Scientist: The target is the molybdopterin synthase sulfur carrier subunit from Bacteroidota: MEIKYFGEIAEKTNKTNESISMEKQSLFELISYLENEYNILTKDIQIAVNHNLVSKDIDISFEDKDEVAILSPFAGG

The starting nanobody, numbered sequentially along its chain, is: QVQLQESGGGLVQAGGSLRLSCAASGSISGFLRMDWDRQAPGKQRELVATIASDGDTYYADSVKGRFTISRDNAKNTVYLQMNSLKPEDTAVYYCNALEFTPDDDLVSYWGQGTQVTVSS

This is the structural model for those sequences.
């Protein structure tokens, strides 16, 4: 799956995008990946799937063609 | 490109109230989120309040309980109700909107700002 990083998140990851392979393509696995790889906490991000913000409290499965974006909730321009 | 125009600023005594408006030149229903930011002279711009497309809101600790962000999609307008104003709230207030382009880029739009001055 491909992940896009915006604003402060792109600075923390030192990249604008990343292709990753997970056994489960799910929101909770993505959240765990971000915490483990970059020390990015759930409270410090917003997550958009196909240009819509999603709840971080409900797990969802991703399709391979889903567009996933990680945003900072405090990122002004 | 969408244009944003703030209004409703002015001079008010401490303890008073103001309501800011941010009118968009197009539909706001497709924006990922809209923010109010503020900047006092010689200080960094700070986020004040956010309303996301799903209706969730966020407030800076310094304004929590005093300020309320809301939106009216039919009028393409976002509001900031400011109550119990303090001299520390004196700043230029900016409206900001965030949306995805068709090419999956994230873009933001900024208004020109409206001055809020709170006298003691």
């Amino acid at each position: 799956m491909e992940i896009k990083y915006f604003g402060e998140i792109a600075e923390k990851t030192n990249k604008t995008n990343e292709s990753i392979s997970m056994e489960k393509q799910s929101l909770f696995e993505l959240i765990s990946y971000l915490e483990n790889e970059y020390n990015i906490l759930t409270k410090d991000i917003q997550i958009a799937v196909n240009h819509n913000l999603v709840s971080k409290d409900i797990d969802i499965s991703f399709e391979d063609k889903d567009e996933v974006a990680i945003l900072s909730p405090f990122a002004g321009g | 490109q969408v244009q944003l125009q703030e209004s409703g600023g002015g001079l008010v005594q401490a303890g008073g109230s103001l309501r800011l408006s941010c009118a968009a030149s197009g539909s706001i229903s497709g924006f990922l989120r809209m923010d109010w930011d503020r900047q006092a002279p010689g200080k960094q711009r700070e986020l004040v309040a956010t309303i996301a497309s799903d209706g969730d809101t966020y407030y800076a600790d310094s304004v929590k309980g005093r300020f309320t962000i809301s939106r009216d999609n039919a009028k393409n307008t976002v509001y900031l109700q400011m109550n119990s104003l303090k001299p520390e709230d004196t700043a230029v207030y900016y409206c900001n909107a965030l949306e995805f382009t068709p090419d999956d880029d994230l873009v933001s739009y900024w208004g020109q700002g409206t001055q809020v001055t709170v006298s003691s």

Colleague: All the structures and outcomes here are computed predictions, and none has been tested by experiment.

Scientist: How does the binder mutant L32T/Y58K/D103E/L106V compare with the start?

Colleague: It is predicted to be harmful. The replacements span all three binding loops, trimming two leucines, trading an aromatic ring for a positive charge and lengthening an acid. Neither design has a dependable modelled position on the target, so contacts cannot explain the result. The start remains the reference, our best design so far.

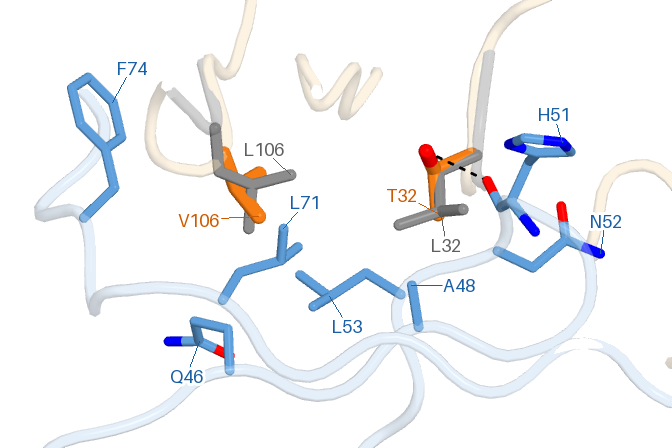
L32T and L106V near target residues L53 and L71, with the old binder laid onto the new pose, old side chains gray, new ones orange and target residues blue. The close-ups each come from a single predicted structure, whose polar contacts are dashed; a bond that most other predictions lack is treated as absent in the text.

Scientist: What about S53R/T101V?

Colleague: That pair is expected to hurt. It puts a long, positive side chain in CDR2 and removes a hydroxyl from CDR3, and the binder's placement stays uncertain.

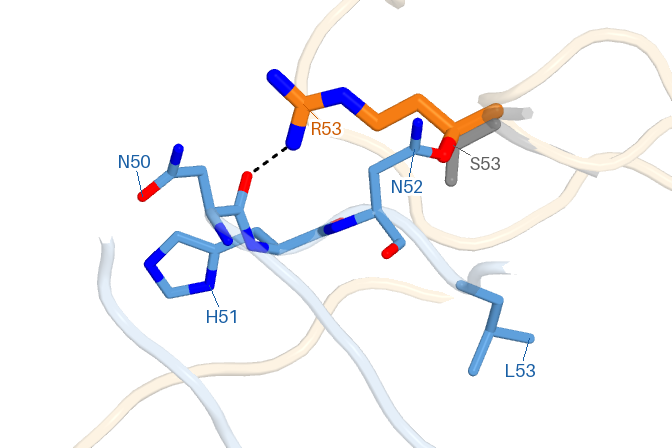
S53R near target residues H51, N52 and L53, with the old binder laid onto the new pose.

Scientist: And T50A/Y58H/D104E/D105E?

Colleague: This mutant is computed to be unfavorable. Two CDR2 side chains shrink, while two CDR3 acids grow but keep their charge. Again there is no reliable interface to interpret.

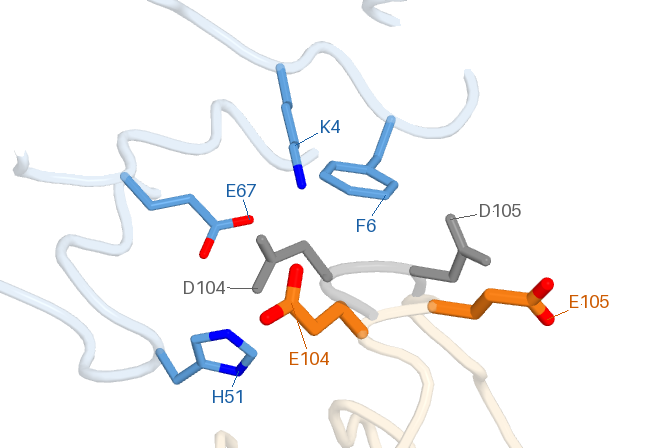
D104E and D105E with target residues K4, F6, H51 and E67.

Scientist: What does F100P/L106F do?

Colleague: The prediction is that it hurts. CDR3 loses an aromatic ring at one position and gains one at another, and proline restricts its backbone. No clear docking emerges.

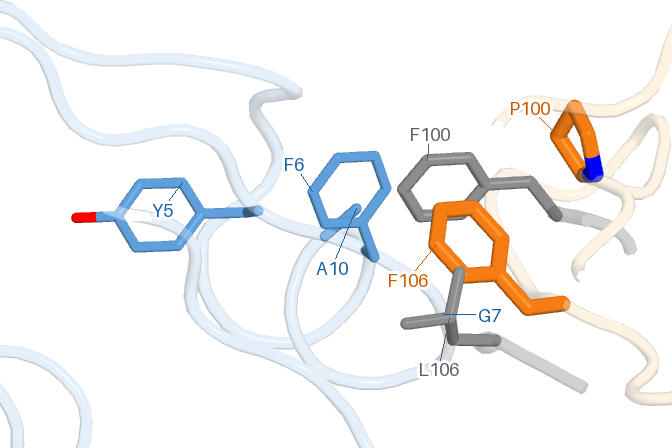
F100P and L106F near target residues Y5 and F6, with the old binder laid onto the new pose.

Scientist: How about L32K/R33L, in CDR1?

Colleague: It is predicted to be harmful. The hydrophobic and positive side chains effectively trade places, and the binder still has no settled position.

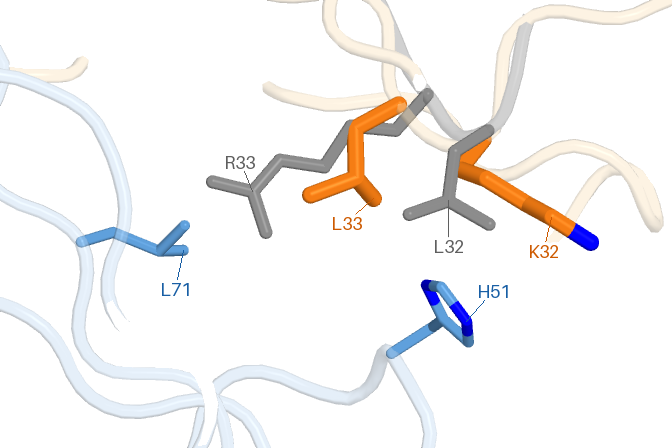
L32K and R33L near target residues H51 and L71, with the old binder laid onto the new pose.

Scientist: And F100G/S108G?

Colleague: Those replacements are expected to hurt. Two glycines remove side chains and probably loosen CDR3, but the pose is too doubtful to establish a cause.

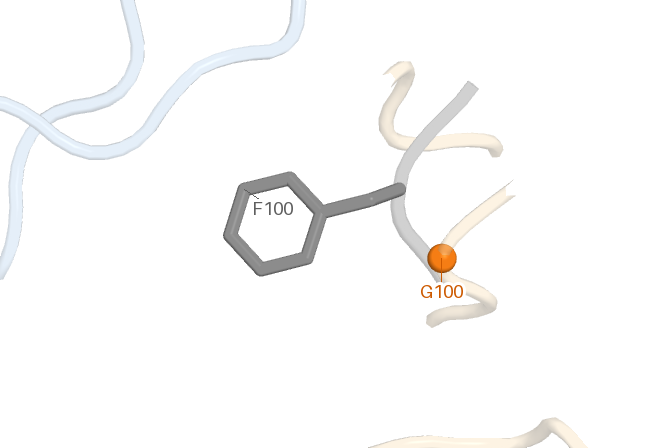
F100G, with the old binder laid onto the new pose and no target residue close enough to draw.

Scientist: What comes of L32V/R33T?

Colleague: The computed effect is unfavorable. CDR1 gets two shorter, branched side chains and loses a positive charge, with no trustworthy contacts to show why that matters. The reference is still the start.

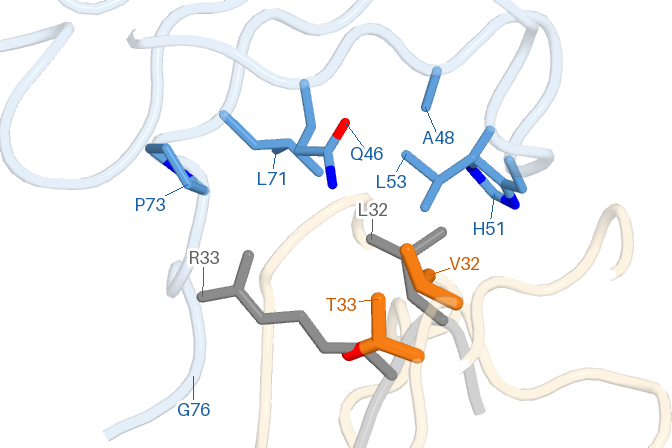
L32V and R33T with target residues Q46, L53, L71 and P73.

Scientist: How does D54N/D104S fare?

Colleague: It is predicted to be helpful, and it becomes the reference. A credible pose now appears. In CDR3, the binder's S104 hydrogen bonds to the target's H51 and E67, while in CDR2 its N54 just grazes target L53.

Both replacements remove a negative charge. An aspartate at 104 may be repelled by the target's E67, whereas a serine hydroxyl can donate a hydrogen bond to it. That is an inference, and the two replacements share the credit.

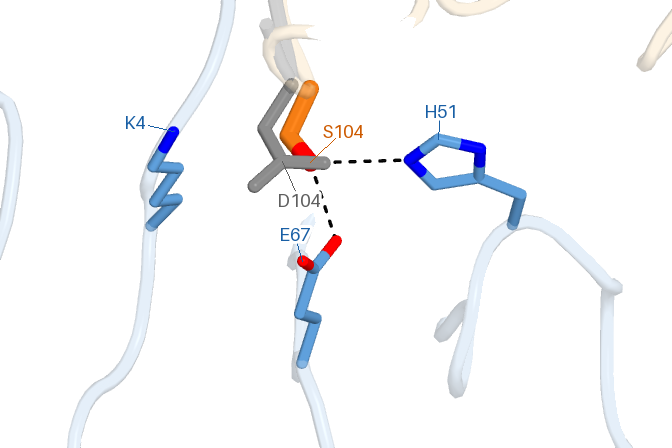
D104S with target residues K4, H51 and E67.

Scientist: With those in place, what does A52G/S53N do?

Colleague: This pair is computed to be favorable and is carried forward. Before, the binder's A52 only brushes target Q46 and L53, and its S53 brushes target L53. Now G52 keeps a faint touch on that leucine, while binder N53 hydrogen bonds to target N52 and to the backbone of target H51 and L53. The neighboring binder N54 also settles against target L53.

An asparagine amide can both donate and accept hydrogen bonds, which suits a loop with exposed backbone. Glycine may give it room to approach, though neither replacement is tested alone.

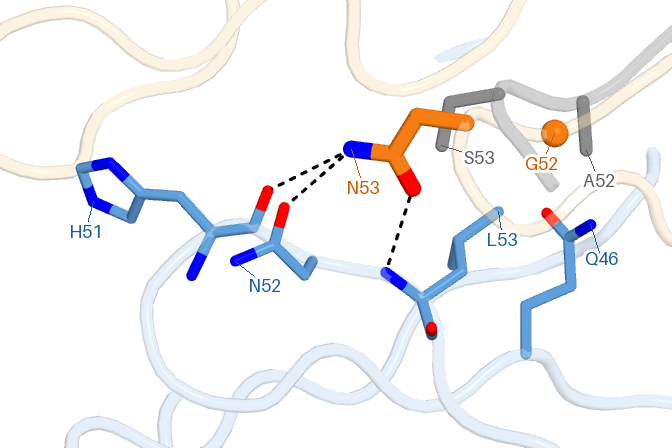
A52G and S53N with target residues Q46, H51, N52 and L53.

Scientist: What about L32K/L98V/F100N/L106E?

Colleague: It is predicted to be very harmful, and the binder loses its defined pose. In the reference, binder L32 rests on target N52, L53 and L71, and binder L98 on target G76. The binder's F100 lies against the target's F6, A48, H51 and A69, with binder L106 also on F6.

Much of that surface is nonpolar and lies on the target's strands. Covering it with two charges and an amide would probably cost both packing and hydration, but no single replacement can be blamed.

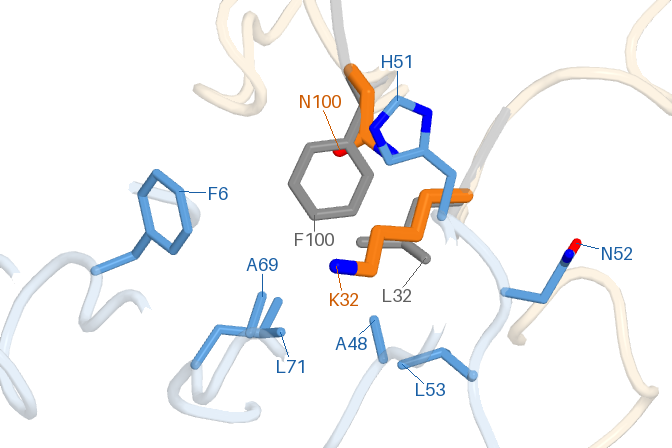
L32K and F100N with target residues F6, A48, L53 and L71, with the mutant laid onto the earlier design's pose.

Scientist: And F100T/L106F?

Colleague: That is expected to hurt badly, again leaving no reliable pose. Both original side chains press on target F6. Threonine is probably too small to cover the patch that binder F100 spans, and a ring at 106 evidently does not compensate. It may even crowd the site.

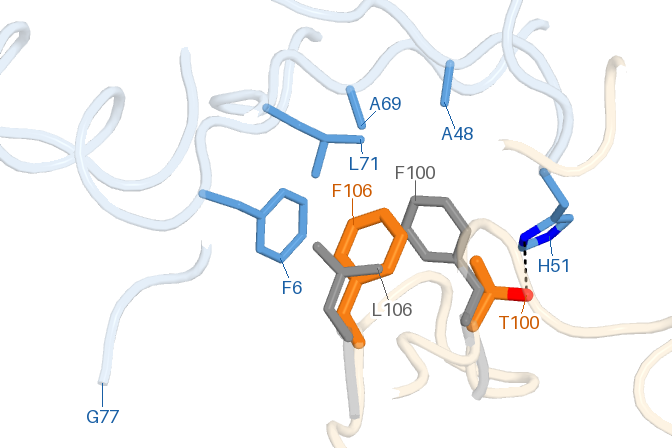
F100T and L106F with target residues F6, A48, H51 and A69.

Scientist: What happens with L98I/S104R?

Colleague: The pair is computed to be unfavorable, although the binder stays docked. Its I98 loses the leucine's contact with target G76. Its R104 lies against target E67 and forms a salt bridge, but gives up the serine's hydrogen bonds to H51 and E67 and its contact with target K4.

So a complementary charge does not guarantee a gain. The compact serine may fit better among those three residues, though the loss at 98 could also be responsible.

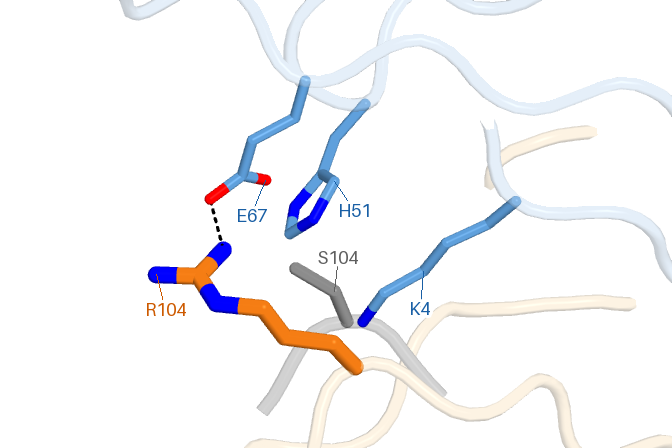
S104R with target residues K4, H51 and E67.

Scientist: How does R33A/N54D/F100Y/S104G do?

Colleague: It is predicted to be strongly harmful, and the docking becomes uncertain. In the reference, binder R33 hydrogen bonds to target Q46 and the backbone of S72, and leans on P73. Alanine can make neither bond.

Aspartate at binder position 54 restores a charge where asparagine packs on target L53 and bonds to its backbone. Tyrosine adds a hydroxyl at the largely nonpolar F100 site, and glycine removes the hydroxyl at 104. Any of these could contribute.

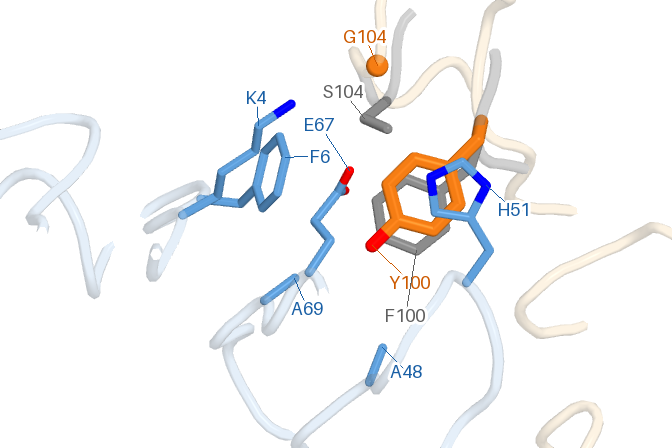
F100Y and S104G with target residues F6, A48, H51 and E67.

Scientist: What about L32V/R33S/L98P/L106I?

Colleague: The computed effect is very unfavorable, with no dependable pose left. Serine lacks arginine's reach toward target Q46 and S72. The three binder leucines, which meet the target around L53, G76 and F6, give way to nonpolar residues of different shapes. Shape may matter as well as hydrophobicity, but the loss of R33 confounds that reading.

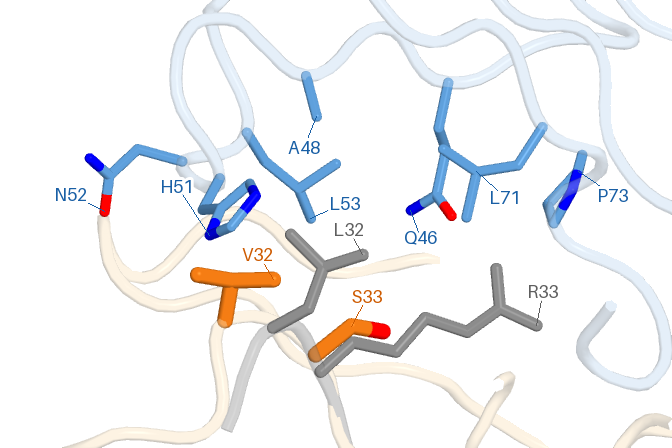
L32V and R33S with target residues Q46, L53, L71 and P73, with the mutant laid onto the earlier design's pose.

Scientist: And Y58L/S104T/D105Y/L106D?

Colleague: Expect this one to hurt a great deal, since the prediction no longer places the binder with confidence. It removes the ring of binder Y58 from target P73, adds a methyl group at 104, and puts a bulky ring where binder D105 only skims target K4 and F6. It also swaps the leucine against target F6 for an acid. That looks like the clearest chemical mismatch, though it is not isolated.

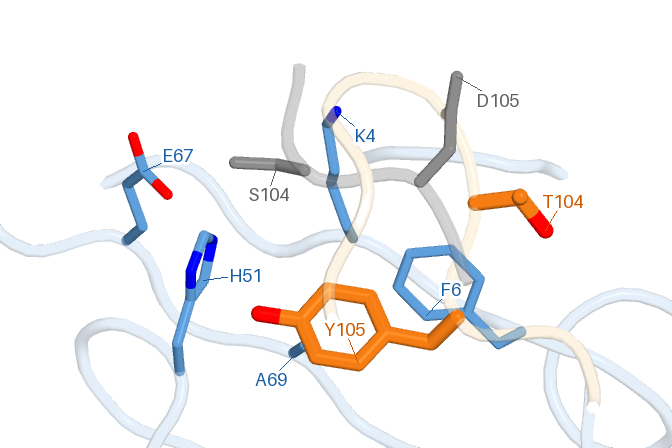
S104T and D105Y with target residues K4, F6, H51 and E67, with the mutant laid onto the earlier design's pose.

Scientist: What does T50N/D56E/Y58Q/E99V do?

Colleague: It is expected to help, and it becomes the reference. Binder T50 has only a glancing contact with target Q46, whereas N50 hydrogen bonds to the backbone of target P73. The longer binder E56 rests on target S55, which the aspartate hardly reaches.

Binder Q58 gives up the tyrosine's packing on P73 and only lightly touches it and Q46, so that ring seems dispensable in this combination. Position 99 has no consistent target contact before or after, leaving its role unexplained.

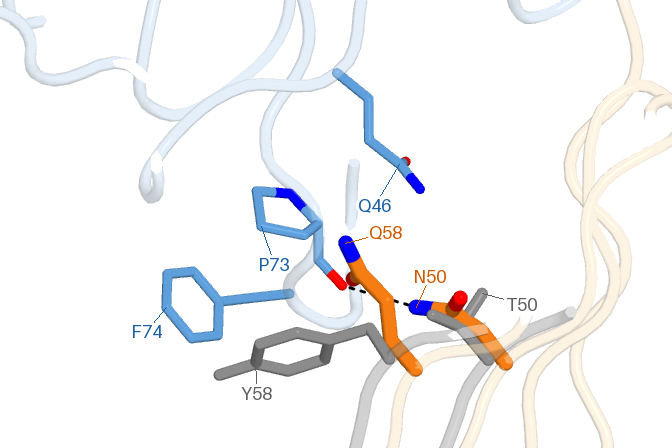
T50N and Y58Q with target residues Q46, P73 and F74.

Scientist: Which design is best overall?

Colleague: That one, carrying T50N/A52G/S53N/D54N/D56E/Y58Q/E99V/D104S. It is computed to be far more favorable than the start, although its predicted interface is only moderately confident. Its sequence is: QVQLQESGGGLVQAGGSLRLSCAASGSISGFLRMDWDRQAPGKQRELVANIGNNGETQYADSVKGRFTISRDNAKNTVYLQMNSLKPEDTAVYYCNALVFTPDSDLVSYWGQGTQVTVSS

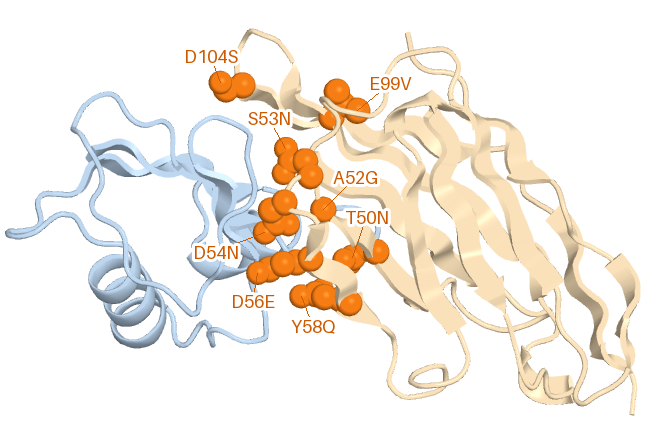
The final complex, with the target pale blue, the binder pale orange and side chains that differ from the start shown as orange spheres.

Scientist: What does this target want from a binder?

Colleague: The predictions favor a hydrophobic core. Binder F100 covers target F6, A48, H51 and A69, flanked by binder L106 on target F6 and L71, and binder L32 on target N52, L53 and L71. Binder L98 reaches the target's terminal G77.

Around that core, they favor well-placed polar groups. The binder's long R33 reaches target Q46 and S72, its asparagines at 50 and 53 bond to target loop backbone, and its N54 and E56 rest on target L53 and S55. A small, neutral S104 bonds to target H51 and E67, while the binder's backbone at 103 and 104 bonds to target K4.

They argue against polar or charged replacements in the core, shortening R33, and an acid at binder position 54 or 104. Since every mutant combines replacements, these preferences are firmer as a pattern than at any single position.